# A nanobody against an acidic, helical face of HopJ

This site on the HopJ type III effector protein posed a problem of mixed chemistry. The target's Glu21, Asp24, Asp30 and Asp31 lay beside nonpolar residues, including Leu11, Ile20 and Phe28, on a largely helical surface. Covering hydrocarbon is generally favorable, but stripping water from a carboxylate is costly, and here a binder faced both at once.

The target sequence: MSIRQSDVSALLNGLNKKAIEFNDVISFIDDFYRYAPAPFVNGMAHNAAGENEGSAKIFGFAKHHRLNQLDTLKLFGEHYQKVQATPKGVDHPNIRNFLHWGWQAFLMEKNPLTLRPSVDTSTL

The starting binder, a 118-residue nanobody: QGQLVESGGGLVQPGGSLRLSCADAGDGFSDYYMAWYRQAPGKERELVARIFSGGYIVYADFVKGRFTISRDNAKSTLYLQMNSLKPEDTAMYYCARIPKSIPSKRYWGQGTRVTVSA

Residues were numbered sequentially along each chain, without an antibody numbering scheme. All structures and effects on binding came from a structure prediction model and its assessment of the interface, and none was measured. Each variant was made from the running best and compared with it.

## CDR1 and CDR2 around the target's Asp24

The binder bearing S53T was predicted to engage the target about as tightly as the starting design, which remained the running best. In CDR2, Ser53 had hydrogen bonded to the target's Glu21 and Asp24. Threonine kept the side-chain and backbone bonds to Asp24 but only rested against Glu21. Another small hydroxyl residue was apparently an adequate substitute.

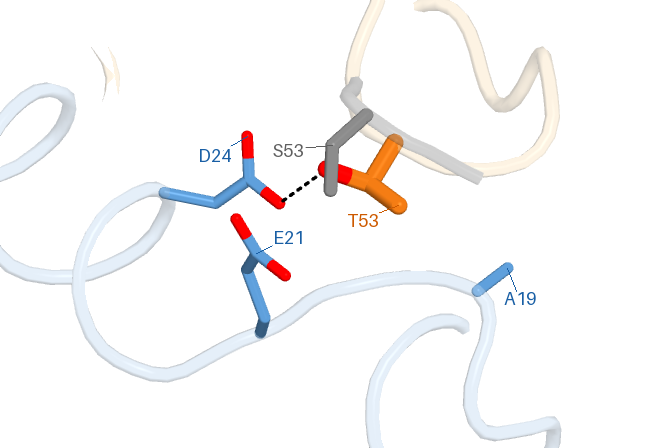
S53T beside target Ala19, Glu21 and Asp24, with the old side chain gray, the new one orange and the target's residues blue. Only one of the repeated predictions is pictured each time, with dashes for its possible hydrogen bonds; the text follows the consensus of the predictions, so the two can differ.

Adding R50W to the binder was expected to make binding far weaker. Arg50 of CDR2 had formed salt bridges with the target's Asp24 and Asp31 and a hydrogen bond to Ser27 between them. The tryptophan variant could not be placed reliably. A rigid, neutral indole probably could not replace a cation reaching along an acidic helix.

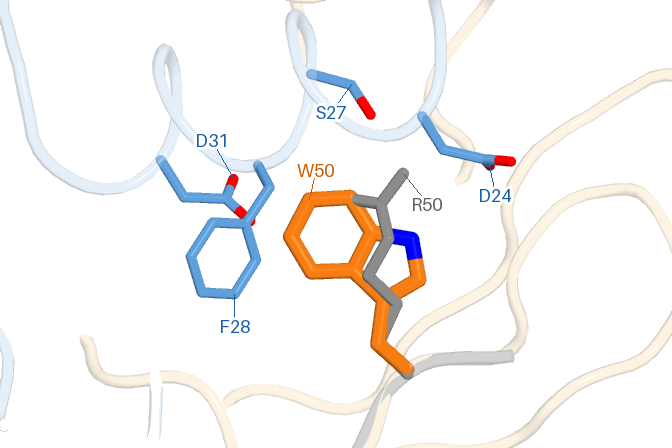
R50W laid onto the earlier design's pose, with target Asp24, Ser27, Phe28 and Asp31.

Calculations indicated that Y33T was roughly neutral toward complex formation, and it was not kept. Tyr33 of CDR1 had lain against the target's Asn23 and Asp24, hydrogen bonding to the latter's backbone, whereas threonine only grazed Asp24. Among other shifts, the binder's Arg50 traded its Asp24 salt bridge for contacts with Phe28 and the Ser27 backbone, and its Phe52 left the target's Leu11. Gains and losses may have balanced.

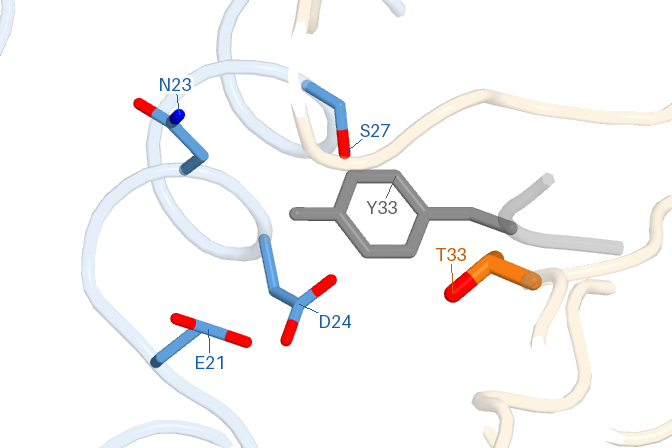
Y33T with target Glu21, Asn23, Asp24 and Ser27.

When introduced into this binder, S53K impaired predicted binding. It removed the hydroxyl that had faced the target's Glu21 and Asp24, and no dependable pose emerged. Although lysine complemented those acids in charge, it may have been too long for a position that accommodated serine and threonine.

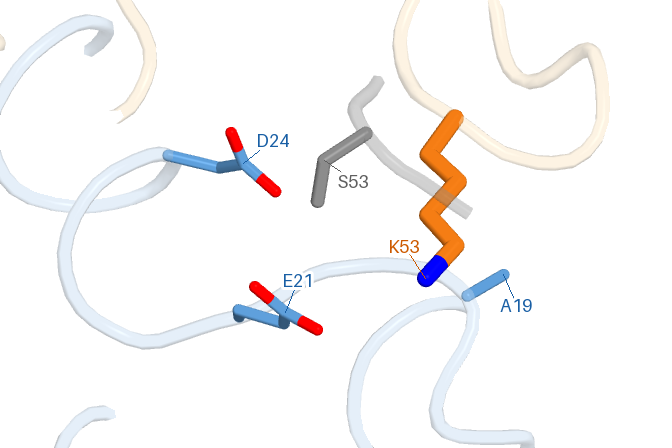
S53K with target Ala19, Glu21 and Asp24.

## CDR3 and the helix around the target's Ser27

Against the target, the S104K/R106L variant was predicted to perform far worse than the running best. In CDR3, Ser104 had scarcely reached the target's Asp30 and Lys57, while Arg106 had paired with Asp31 and hydrogen bonded to the Ser27 backbone. The variant's placement was uncertain. Leucine could offer neither of arginine's interactions, a plausible cause, but the changes were not tested separately.

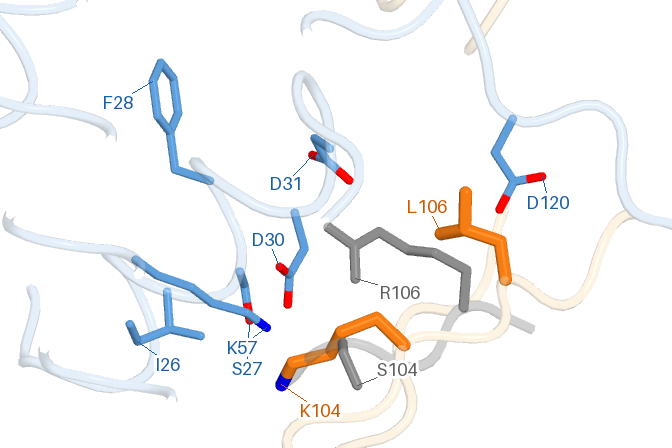
S104K/R106L with target Ile26, Ser27, Phe28, Asp30, Asp31, Lys57 and Asp120.

With R50V/P103N in place, the binder was expected to bind far less readily. Valine removed the charge that had engaged the target's Asp24 and Asp31, and asparagine replaced a CDR3 proline seated against Asn23, Ile26 and Ser27. No trustworthy complex was obtained, and either loss could have been responsible.

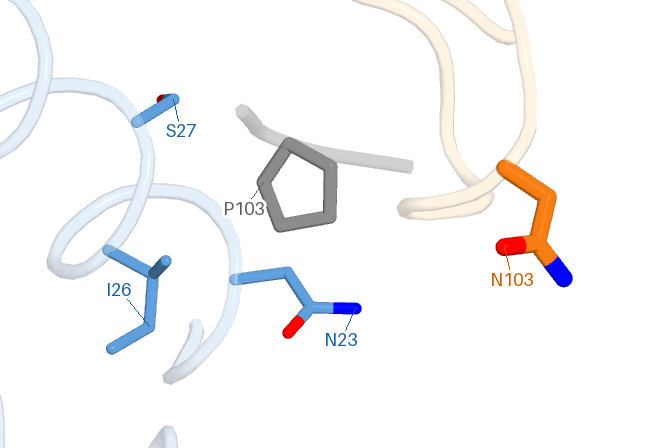
P103N, with the variant laid onto the earlier design's pose beside target Asn23, Ile26 and Ser27.

The binder bearing P103V was predicted to engage the target far less tightly than the running best. Here the proline was replaced alone, by a nonpolar residue of similar size, yet the model found no convincing arrangement. This suggested that the fit against the target's Asn23, Ile26 and Ser27 depended on the ring's shape or its restraint of the loop.

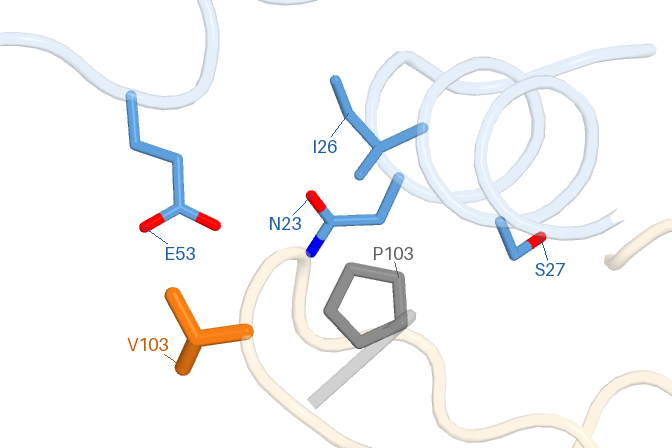
P103V laid onto the earlier design's pose, with target Asn23, Ile26, Ser27 and Glu53.

## The nonpolar rim and CDR1

Adding Y56V was expected to make binding tighter, and this variant became the running best. Tyr56 of CDR2 had covered the target's Gly14 and Ile20, and valine retained only Ile20. A compact aliphatic group may have suited this edge of the nonpolar patch better than a long phenol, although the contacts alone did not explain the gain.

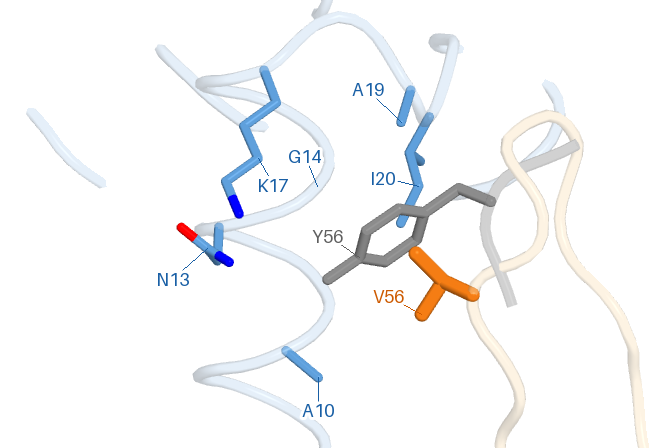
Y56V with target Ala10, Asn13, Gly14, Lys17, Ala19 and Ile20.

Calculations indicated that Y33S favored complex formation, and it too was carried forward. In the running best, Tyr33 had contacted the target's Glu21, Asn23 and Asp24, but serine merely brushed Asp24. Elsewhere, the binder's Lys100 gained packing and a salt bridge with Glu21, its Asp61 bonded to the target's Ser2, and its Ser53 lost its hydrogen bonds to Asp24. Removing the ring may have given Lys100 access to Glu21. Threonine had brought no such gain in the earlier background, so serine's smaller size or the presence of Val56 may also have mattered.

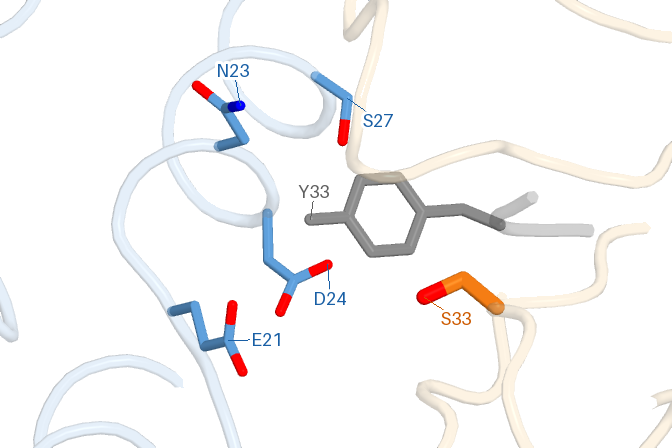
Y33S with target Glu21, Asn23, Asp24 and Ser27.

When introduced next, M34I improved predicted binding and was retained. Neither methionine nor isoleucine at this CDR1 position made lasting contact with the target. The residue usually points into a nanobody's core, so an indirect effect on the loop was possible, but the interface offered no explanation.

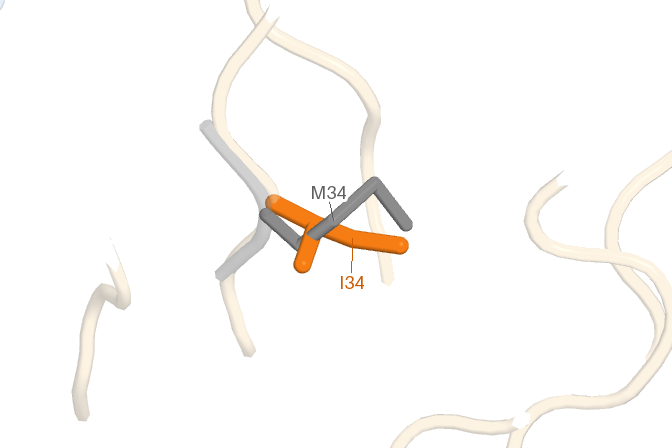
M34I, with no target residue close enough to be drawn.

## CDR3 near the target's Asn23, and the flank of CDR2

Against the target, the V56I/I102D variant was computed to perform better than the running best, and it took that place. Ile56 lay against the target's Ala10 and Ile20, as Val56 by then had. In CDR3, Ile102 had made no persistent contact, and Asp102 only skimmed the target's Asn23. The binder's Lys100 lost its salt bridge to Glu21. These contacts did not account for the improvement, and neither change could be credited alone.

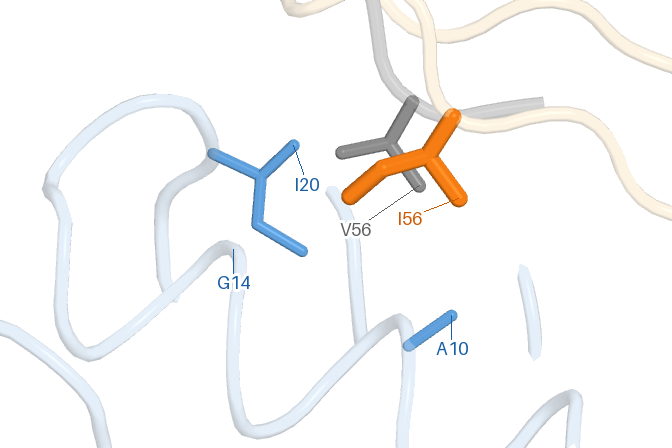
V56I with target Ala10, Gly14 and Ile20.

Once it carried D102G, the binder was predicted to bind far less readily. The glycine backbone hydrogen bonded to the target's Asn23, which aspartate had hardly touched, and the binder's Val58 reached Phe32. However, the binder's Lys100 and Pro103 both lost hold of Asn23, and Lys100 also left Asp24. A more flexible loop may have made its new bond at the expense of its neighbors' contacts.

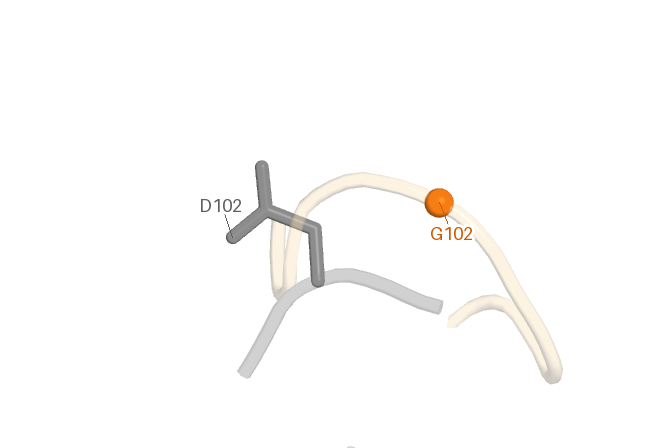
D102G, with the old binder laid onto the new pose and no target residue close enough to be drawn.

The binder bearing S101N was modelled as engaging the target less tightly than the running best. Both serine and asparagine made only glancing contact with the target's Asn23, but the adjacent Lys100 of CDR3 no longer lay against Glu21 and Asp24. The larger side chain probably acted by disturbing that neighbor.

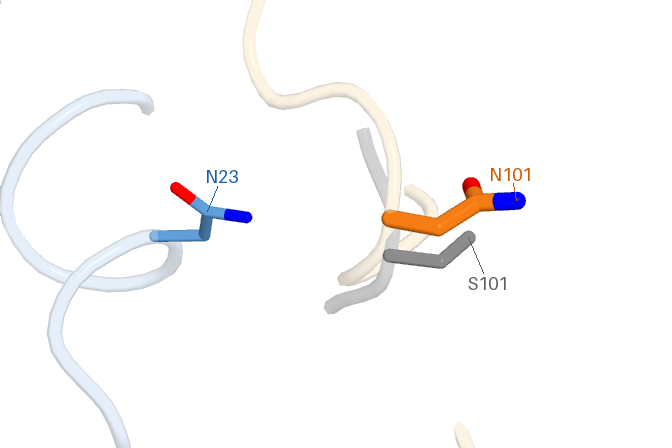
S101N with target Asn23.

Adding Y59R/I98Q was expected to make binding far weaker. Tyr59 of CDR2 had been marginally in touch with the target's Arg4, Asp7 and Phe32, as had Ile98 of CDR3 with Ser27 and Asp31. The variant had no well-defined pose, and such faint contacts did not explain so large a loss. Repulsion from Arg4 and poorer support for the binder's loops were both conceivable.

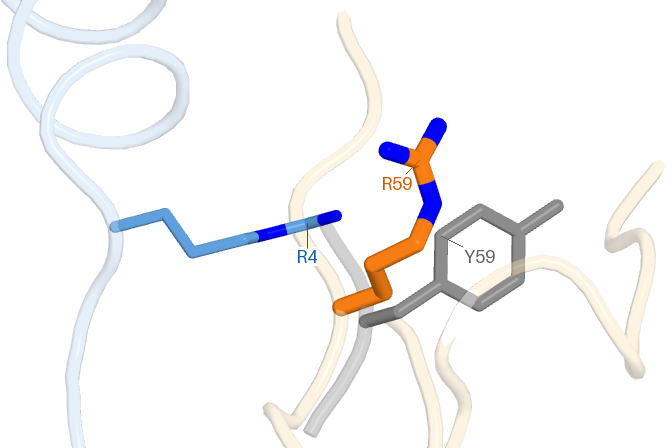
Y59R with target Arg4.

Calculations indicated that D102L disfavored complex formation. Leucine gave up aspartate's light touch on the target's Asn23 and found no stable partner. The binder's Val58 and Ser104 gained contacts with Phe32 and Asp30 of the target, respectively, but Lys100 again withdrew from Asp24. Aspartate thus outranked both leucine and glycine, perhaps because a water-loving side chain helped this loop keep its shape.

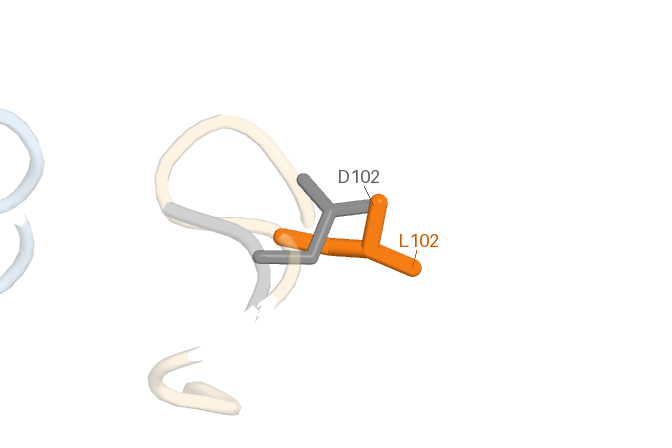
D102L, with no target residue near enough to be shown.

## The central face of CDR2

When introduced into this binder, F52W greatly impaired predicted binding. Phe52 had nestled among the target's Leu11, Ile20, Asp24 and Phe28, and tryptophan kept all but Leu11. The binder's Ile56 also left Ile20 and its Lys100 left Glu21, while framework Lys43 met the target's Val119. Because Y33T had lost the Leu11 contact without penalty, wider displacement by the bulkier indole seemed the likelier cause.

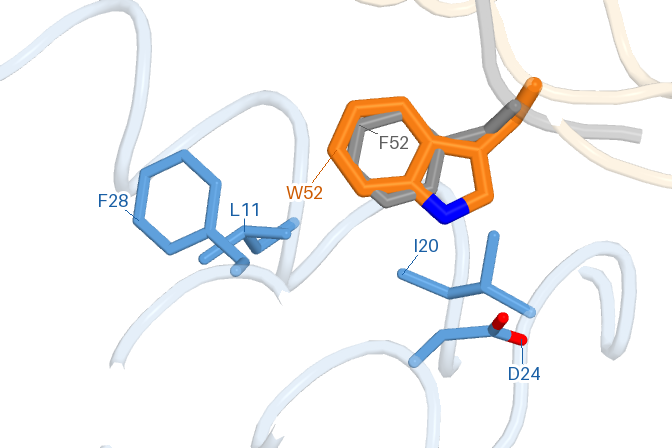
F52W with target Leu11, Ile20, Asp24 and Phe28.

Against the target, the G54R variant was predicted to perform far worse than the running best. Arginine leaned on the target's Ala19, which glycine had only approached, but the binder's Phe52 parted from Leu11 and its Ile56 from Ala10. A large side chain may have strained the CDR2 turn or nudged it off the nonpolar patch.

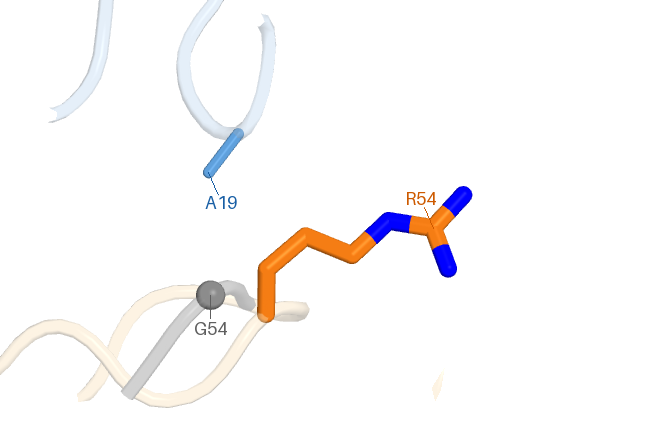
G54R with target Ala19.

With R50S in place, the binder was expected to bind far less readily. Serine had neither the charge nor the reach to reproduce arginine's links to the target's Asp24, Ser27 and Asp31, and the complex could not be modelled with confidence. Since a small polar residue and a large aromatic one had both fared badly here, the long cationic side chain itself appeared to matter.

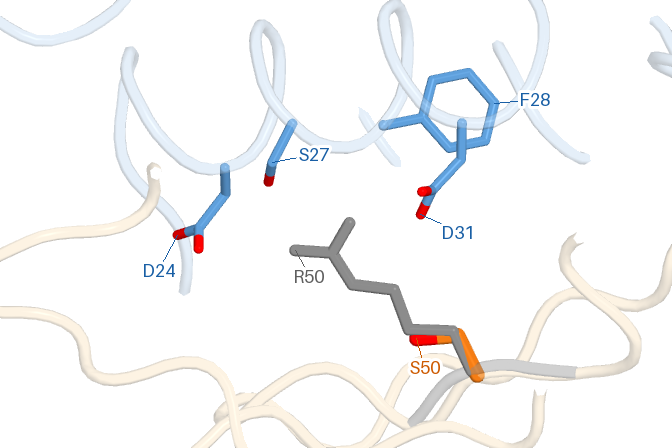
R50S laid onto the earlier design's pose, with target Asp24, Ser27, Phe28 and Asp31.

## The interface as a whole

The best design overall carried Y33S/M34I/Y56I/I102D. Its predicted binding was far better than that of the starting design, and its interface was modelled with confidence.

Its sequence: QGQLVESGGGLVQPGGSLRLSCADAGDGFSDYSIAWYRQAPGKERELVARIFSGGIIVYADFVKGRFTISRDNAKSTLYLQMNSLKPEDTAMYYCARIPKSDPSKRYWGQGTRVTVSA

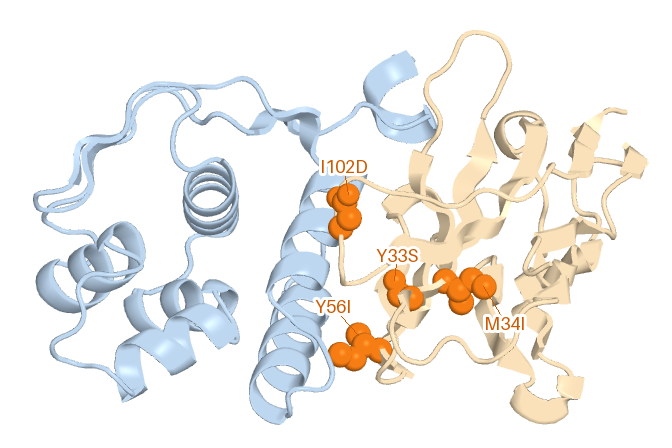
The whole final complex, with the target pale blue, the binder pale orange and the side chains that differ from the start as orange spheres.

The predictions favored a binder that met the acidic helix with well-placed arginines: Arg50 toward the target's Asp24, Ser27 and Asp31, and Arg106, tested only in a paired change, toward Asp31. They also favored close-fitting rings, with the binder's Pro103 against Asn23, Ile26 and Ser27, and its Phe52 on the patch formed by Leu11, Ile20 and Phe28. The binder's Lys100 lay across Glu21, Asn23 and Asp24, and several lower-ranked variants loosened its packing. Framework residues extended the interface, including Tyr37 at the target's Asp31 and Glu44 at Arg34 and Arg116, though these were never varied.

Around that center, the predictions preferred a branched aliphatic residue at binder position 56, serine at 33, isoleucine at 34, a small hydroxyl residue at 53, glycine at 54, serine at 101 and aspartate at 102. They disfavored replacing Arg50 or Pro103, adding much bulk at positions 52 to 54, and disturbing the loop around Lys100. Positive charge was no general remedy on this acidic surface, since every variant that introduced a lysine or arginine was predicted to bind less well.